# Side-chain changes in a nanobody directed at a deazaflavin-dependent nitroreductase

This site asks a binder to accommodate mixed chemistry: strands on which small nonpolar residues lie among charged ones, bordered by loops and by helices bearing aromatic rings. It belongs to a deazaflavin-dependent nitroreductase from Streptomyces, and the binder is a 126-residue nanobody. All structures and binding effects here are computed estimates that await experimental confirmation.

Target sequence: MAGVLRRDLLLTTRGRKSGLLRRAALAYVRDEDAYVLTASNAGADRHPVWYLNMLATPEVTLQVGAATFPATARPATEAESARLWPEVVAAMPSYAAYRTATTREIPLVLVTPTGRAS

Starting nanobody: EVQLVESGGGLVQPGGSLRLSCAASGRTDDISVMAWYRQAPGKGRELVAGIFSTGHTGYADSVKGRFTISRDNAKNTLYLQMNSLRPEDTAVYYCAATTIEISPWGVPREEYFEYWGQGTLVTVSS

The two are predicted to dock like this:
């Protein structure tokens, strides 16, 4: 839902080619202490840059509201994806259409804090 | 290390057209979203239109059907074609860019934009 002031975060990853830090603004849902992100690129044939970066360097930084903290990212397992996709679609209904509109599997990513907020 | 320079503003009659340009220079390879914002006198700055590196575009409801955002990647230039202009479109128009990857389903928040031009004035008046 465009225009909803909602549950997004800033994810900082290390660029896999440049080594420079890159940020992404992403909607999320919660699963226990993890933040669940969707690696969708809206009809493009390739994964988002942040997804490729976190595969190369899973140590990332999250900013949620005013809090910033270190975290570790990984792709969801097949079982986790099956469990979590309904919650993602419930929170962000447009994602259902994009999931069926692309030939690529859309990964879910679990990002778990590893240290205290600063 | 990204510079944005707007041009094409001016005085136009209601119903007229203008095309704004925004030349981007410097380290432009990592730009994920470019956008036009506008600020009318005494009002806050508002998003007009955005274009993602994927080619996806979005528009404020007030300009849908009248304005078209586009980008020439070879020239690193962002455009805003403004047709059927109204007095309410009078504002300073700003080009903005960010390296932050923004979900196509999200509304880009103004604070996500890292680079801003100086603005170009559009006046729609008889």
């Amino acid at each position: 839902m465009a225009g909803v002031l909602r549950r997004d975060l800033l994810l900082t990853t290390r660029g896999r080619k440049s080594g420079l830090l890159r940020r992404a603004a992403l909607a999320y849902v919660r699963d226990e202490d993890a933040y669940v992100l969707t690696a969708s690129n809206a009809g493009a044939d390739r994964h988002p840059v942040w997804y490729l970066n976190m595969l190369a360097t899973p140590e990332v930084t999250l900013q949620v509201g005013a809090a910033t903290f270190p975290a570790t990212a990984r792709p969801a397992t097949e079982a986790e994806s099956a469990r979590l996709w309904p919650e993602v679609v419930a929170a962000m209904p447009s994602y259902a259409a994009y999931r069926t509109a692309t030939t690529r599997e859309i990964p879910l990513v679990l990002v778990t804090p590893t240290g205290r907020a600063s | 290390e990204v510079q944005l320079v707007e041009s094409g503003g001016g005085l136009v009659q209601p119903g007229g057209s203008l095309r704004l340009s925004c030349a981007a220079s410097g380290r432009t390879d990592d730009i994920s979203v470019m956008a036009w914002y506008r600020q009318a006198p005494g009002k806050g700055r508002e998003l007009v239109a955005g274009i993602f590196s994927t080619g996806h575009t979005g528009y404020a409801d007030s300009v849908k059907g009248r304005f078209t955002i586009s980008r020439d990647n070879a020239k690193n230039t962002l455009y805003l074609q403004m047709n059927s202009l109204r007095p309410e479109d009078t504002a300073v128009y700003y080009c903005a860019a960010t390296t932050i990857e923004i979900s196509p389903w999200g509304v880009p928040r103004e604070e996500y934009f890292e680079y801003w031009g100086q603005g170009t004035l559009v006046t729609v008046s008889s």

Numbering is sequential along each chain and follows no antibody scheme. Target residues are labelled as such; all others are the binder's. Each mutant is compared with the reference, the best design so far, which is initially the starting nanobody.

## 1. Glycine in place of Asp30, leucine in place of Ile100

Asp30, in CDR1, forms a salt bridge with target Arg22, while Ile100, in CDR3, rests on target Leu10, Arg23, Ala24 and Ala25. Modeling suggests that the binder loses affinity with these changes, so the reference stands.

Leu100 keeps the same neighbours, but Gly30 makes no lasting contact. Glu114 also loses its salt bridge to target Arg23, and Arg109 approaches the like charge of target Arg6. Poorer charge pairing is a plausible cause.

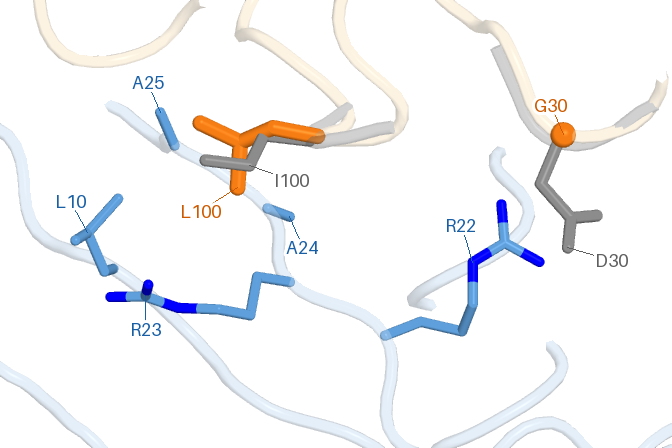
Leucine in place of Ile100 and glycine in place of Asp30, with old side chains gray, new ones orange, and target Leu10 and Arg22 to Ala25 blue. Throughout, dashed lines are the polar contacts of just the one model drawn; the text goes by what most predictions agree on, which may be fewer bonds.

## 2. Asparagine in place of Thr54, leucine in place of Thr99

Thr54, in CDR2, grazes target Asn41, and Thr99, in CDR3, grazes target Arg22 and Arg23. Binding of this mutant is expected to stay level with the reference, which is kept.

Both new side chains remain peripheral, which may explain the tolerance, although Ser103 loses its backbone hydrogen bond to target Ala25.

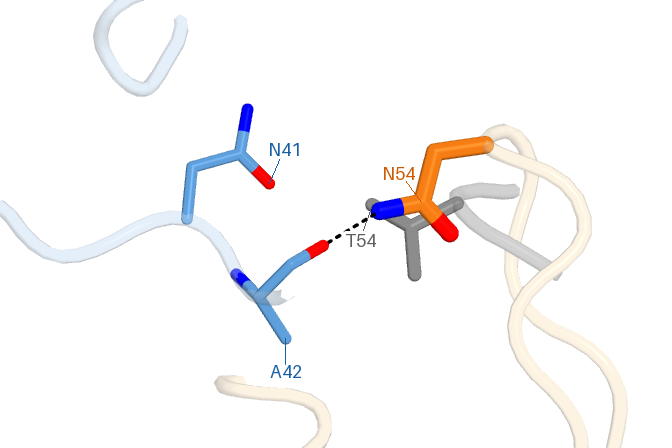
Asparagine in place of Thr54, with target Asn41 and Ala42.

## 3. Phenylalanine in place of Trp105, proline in place of Val107

In CDR3, Trp105 lies against target Ser40, Tyr95 and Tyr98, and Val107 against target Ala2. Predicted affinity improves, and this mutant becomes the reference.

Phe105 meets target Ala27 and Met92, while Pro107 only brushes target Arg6. Glu101 gains contact with target Pro48, and Ser103 hydrogen-bonds to target Tyr95. Proline restricts the backbone and may help reseat the loop, but neither change is tested alone.

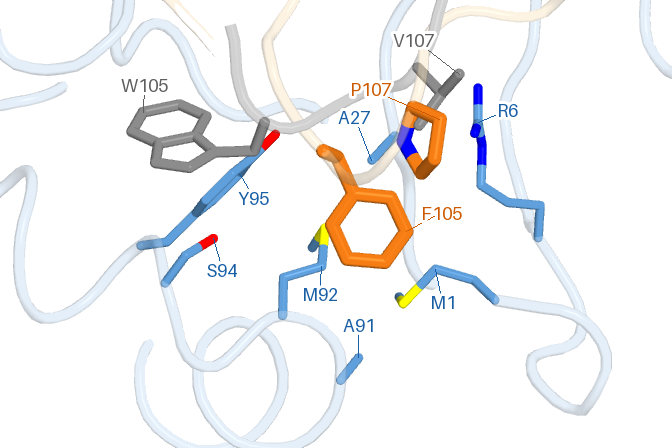
Phenylalanine in place of Trp105 and proline in place of Val107, with target residues including Arg6, Ala27, Met92 and Tyr95.

## 4. Phenylalanine in place of Glu101, tryptophan in place of Glu114

In CDR3, Glu101 pairs its backbone with target Arg23 and Ala25, touches target Ala24, Pro48 and Val49, and hydrogen-bonds to the backbone of target Val49 and Trp50. Glu114 forms a salt bridge with target Arg23. When both aromatics enter the binder, predicted affinity falls, and neither is kept.

Phe101 preserves the backbone pairing and contacts target Ala24, Leu26, Pro48 and Trp50, but lacks the carboxylate's hydrogen bonds. Trp114 scarcely reaches target Arg23. Nonpolar contact apparently fails to repay the lost polar interactions.

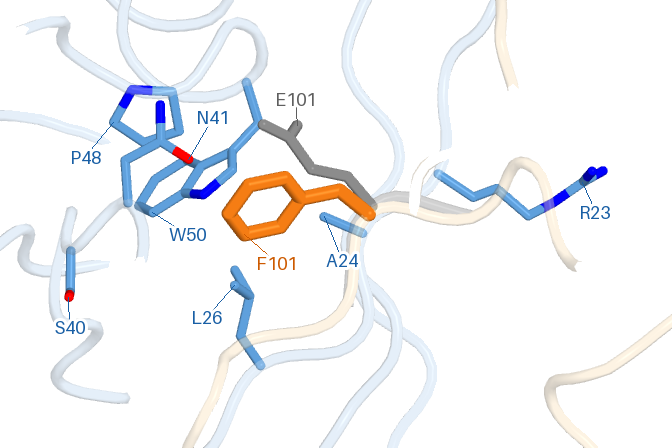
Phenylalanine in place of Glu101, with target residues including Ala24, Leu26, Pro48 and Trp50.

## 5. Isoleucine in place of Pro104, leucine in place of Gly106

Midway along CDR3, Pro104 touches target Ala42 and makes a backbone hydrogen bond to target Tyr98; Gly106 has no stable partner. Modeling suggests that the binder gains affinity, making this mutant the reference.

Ile104 still touches target Ala42, and Leu106 covers target Asp8, Ala25, Leu26 and Ala27. Ile102 settles onto target Ala25, while Ser103 loses its bond to target Tyr95. Burial of strand surface by leucine is a likely contributor, though its effect is not isolated.

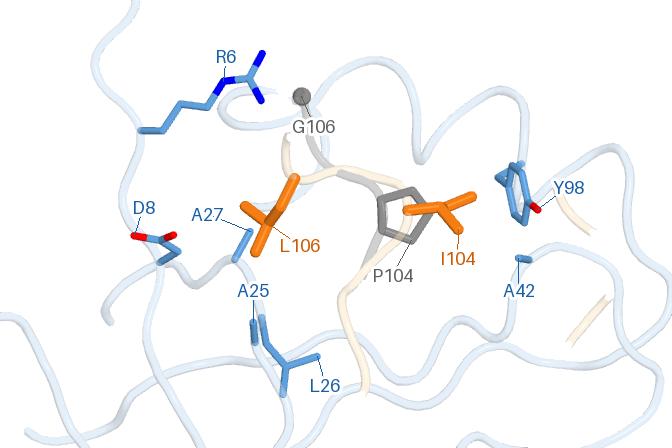
Leucine in place of Gly106 and isoleucine in place of Pro104, with target residues including Asp8, Ala25 to Ala27 and Ala42.

## 6. Glutamine in place of Ile100, valine in place of Glu101

Ile100 lies along target Arg23 to Ala25, and Glu101 links that strand to the backbone of target Val49 and Trp50. With both changes, binding is expected to decrease sharply relative to the reference, which stays.

No reliable bound arrangement emerges, so new contacts cannot be assigned. A polar amide on a largely nonpolar patch, together with loss of the carboxylate, may undermine the core of the interface.

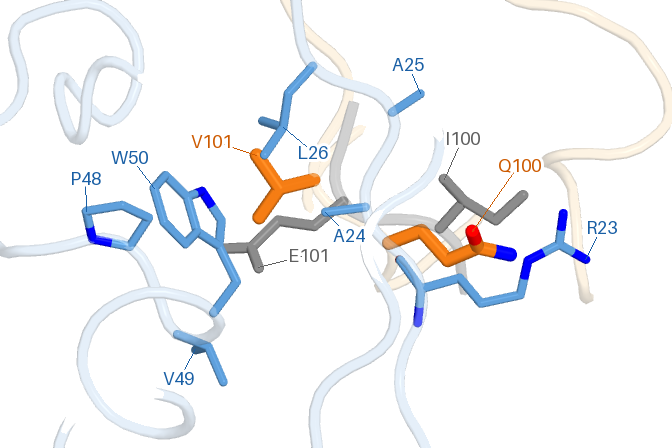
Valine in place of Glu101 and glutamine in place of Ile100, with target Arg23 to Leu26 and Pro48 to Trp50.

## 7. Tryptophan in place of Phe105, valine in place of Pro107

These changes restore the starting residues. In the reference, Phe105 now sits against target Ser94, Tyr95 and Tyr98, and Pro107 has no persistent contact. Computed affinity is maintained, and the reference is unchanged.

Trp105 covers the same helix and hydrogen-bonds to target Ser40, Val107 stays free, and Thr54 leaves target Ala44. The advantage seen in mutant 3 therefore seems to depend on the surrounding loop.

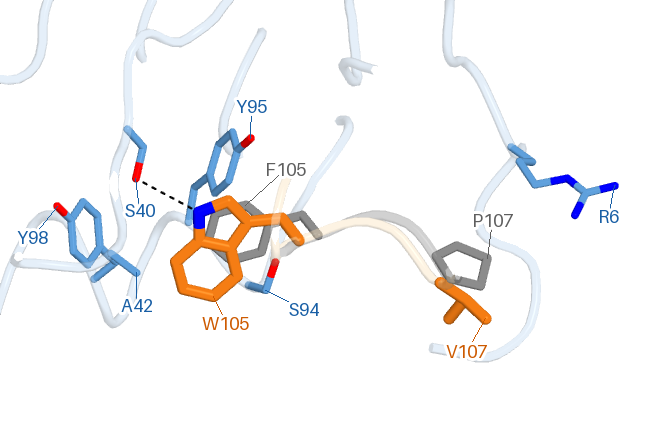
Tryptophan in place of Phe105 and valine in place of Pro107, with target residues including Ser40, Ser94, Tyr95 and Tyr98.

## 8. Lysine in place of Ile102, valine in place of Phe105

Ile102 contacts target Ala25, and Phe105 contacts target Ser94, Tyr95 and Tyr98. When these changes are introduced, modelled affinity falls, and both are discarded.

Lys102 hardly meets target Ala25, and Val105 retains only the two tyrosines. Reduced nonpolar packing probably outweighs the hydrogen bond that Ser103 regains with target Tyr95.

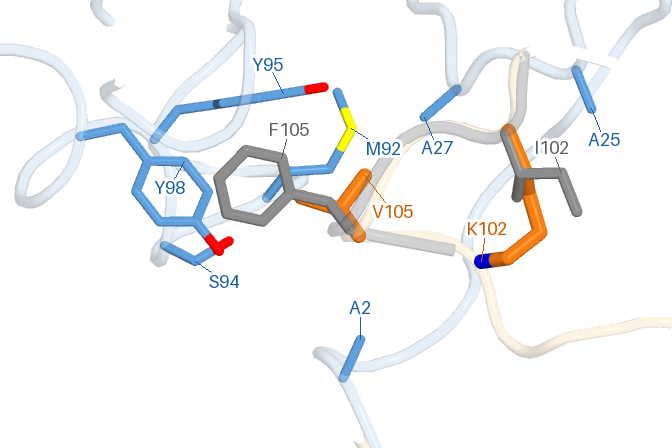
Valine in place of Phe105 and lysine in place of Ile102, with target residues including Ala25, Ser94, Tyr95 and Tyr98.

## 9. Lysine in place of Arg109

Arg109, in CDR3, forms a salt bridge with target Asp8. Modeling suggests that the binder retains its affinity, and the reference keeps arginine.

Lys109 makes the same bridge, implying that either positive group serves.

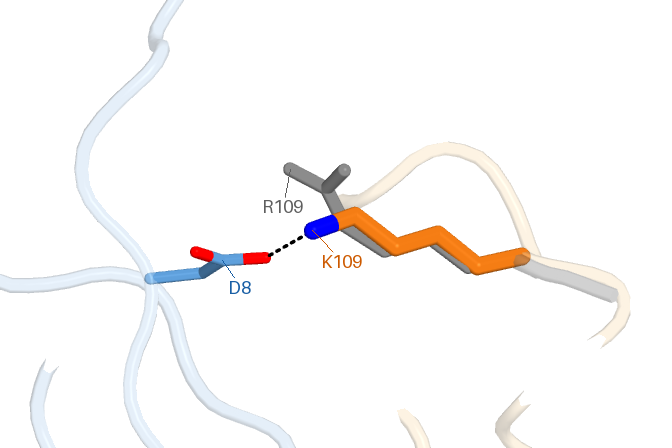
Lysine in place of Arg109, with target Asp8.

## 10. Tyrosine in place of Ser103, glutamate in place of Leu106

Ser103 pairs its backbone with target Ala25 and touches target Leu26; Leu106 covers target Asp8 and Ala25 to Ala27. Binding is expected to stay level with the reference, so neither change is adopted.

The binder shifts. Tyr103 keeps the backbone bond and contacts target Ala24, Leu26, Pro48 and Trp50, while Glu106 lies against target Arg6 and Glu101 loses target Val49. Ile104 takes over target Asp8, Leu26 and Ala27, which, with the tyrosine's packing, may compensate for the missing leucine.

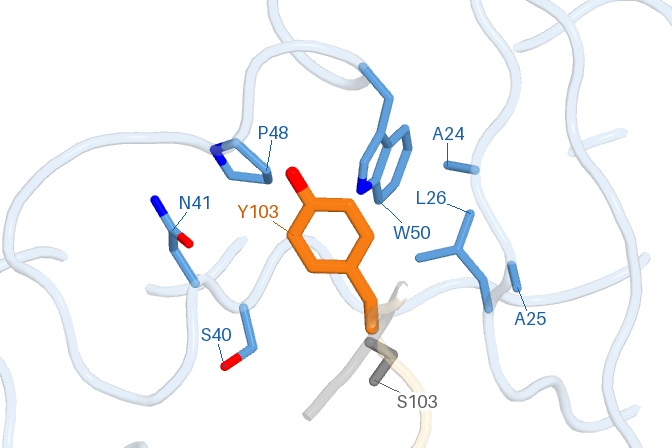
Tyrosine in place of Ser103, with target residues including Ala24 to Leu26, Pro48 and Trp50.

## 11. Tryptophan in place of Tyr112

Tyr112, in CDR3, hydrogen-bonds to target Asp8 and touches target Ala25. Predicted affinity improves, and the mutant becomes the reference.

Trp112 spreads across target Asp8, Leu10 and Ala25, and Pro107 gains a backbone hydrogen bond to target Arg6, although Thr54 leaves target Ala44. The gain belongs to this single change, probably because the broader indole buries enough surface to outweigh the tyrosine's hydrogen bond.

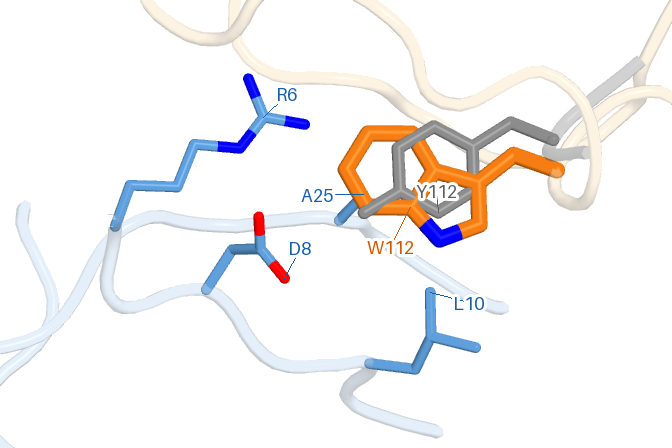
Tryptophan in place of Tyr112, with target Arg6, Asp8, Leu10 and Ala25.

## 12. Valine in place of Ile100, phenylalanine in place of Leu106

Ile100 rests on target Leu10 and Arg23 to Ala25, and Leu106 on target Asp8 and Ala25 to Ala27. When both are replaced, computed affinity falls, and the reference stands.

The shorter Val100 misses target Leu10, and Phe106 merely skims target Arg6, Asp8 and Ala27. Ile102, Ser103 and Phe105 also lose packing, suggesting that shape matters beyond hydrophobicity.

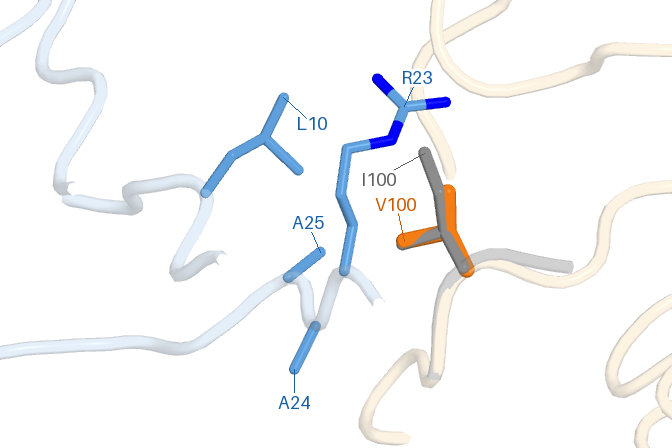
Valine in place of Ile100, with target Leu10 and Arg23 to Ala25.

## 13. Tryptophan in place of Phe105, tyrosine in place of Trp112

Phe105 contacts target Ser94, Tyr95 and Tyr98; Trp112 contacts target Asp8, Leu10 and Ala25. Modeling suggests that the binder loses affinity, so neither change is kept.

Trp105 adds target Met92. Tyr112 hydrogen-bonds to target Arg6 and Asp8 and still touches target Leu10 and Ala25, but Pro107 loses its hold on target Arg6. Given mutants 7 and 11, position 112 is the likelier cause.

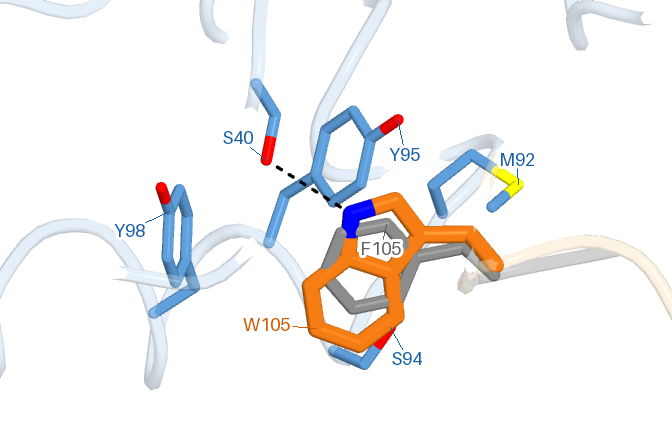
Tryptophan in place of Phe105, with target Ser40, Met92, Ser94, Tyr95 and Tyr98.

## 14. Tyrosine in place of Phe52, valine in place of His56

In CDR2, Phe52 has no consistent partner, while His56 touches target Ala42 and hydrogen-bonds to its backbone. Binding is expected to match the reference, which is retained.

Tyr52 now meets target Ala42 as Val56 largely withdraws, so one contact may offset the other.

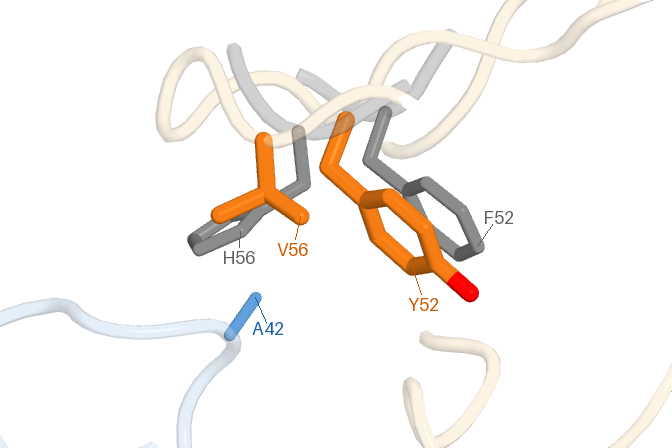
Valine in place of His56 and tyrosine in place of Phe52, with target Ala42.

## 15. Lysine in place of Ile100, tryptophan in place of Ser103

Ile100 covers target Leu10 and Arg23 to Ala25, and Ser103 engages target Ala25 and Leu26. When these changes are made, predicted affinity falls steeply, and both are discarded.

Lys100 loses target Ala24 and Ala25, and Glu114 loses its bridge to target Arg23. Trp103 keeps the backbone bond and touches target Leu26, Asn41 and Pro48. Since mutant 10 tolerates an aromatic at 103, positive charge beside target Arg23 is the stronger suspect, though tryptophan's bulk may contribute.

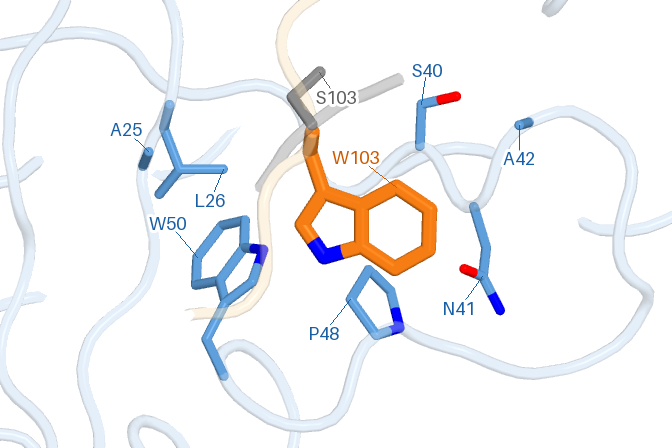
Tryptophan in place of Ser103, with target residues including Ala25, Leu26, Asn41 and Pro48.

## What the target favors

The best design is mutant 11, which carries Ile104, Phe105, Leu106, Pro107 and Trp112. It is predicted to bind far better than the starting nanobody, with a confidently modelled interface.

Final sequence: EVQLVESGGGLVQPGGSLRLSCAASGRTDDISVMAWYRQAPGKGRELVAGIFSTGHTGYADSVKGRFTISRDNAKNTLYLQMNSLRPEDTAVYYCAATTIEISIFLPPREEWFEYWGQGTLVTVSS

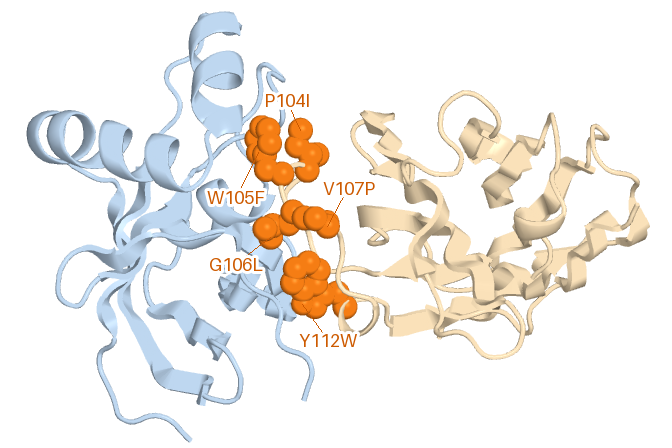
The final complex, with the target pale blue, the binder pale orange and side chains that differ from the start as orange spheres.

The predictions favor an interface carried by CDR3, with the backbone of residues 101 and 103 paired to the target strand at Arg23 and Ala25. Around this pairing they favor aliphatic side chains at 100, 102 and 106, an aromatic ring at 105 against target Tyr95 and Tyr98, and tryptophan at 112, the only gain traced to a single change. The preferred polar groups are glutamate at 101 for the backbone of target Val49 and Trp50, arginine or lysine at 109 for target Asp8, and glutamate at 114 for target Arg23.

Positions 52, 54, 56 and 99 appear tolerant. Although the evidence comes from paired changes, the predictions argue against polar or smaller residues at 100, lysine at 102, a small side chain at 105, phenylalanine at 106, and removal of the carboxylates at 30, 101 and 114.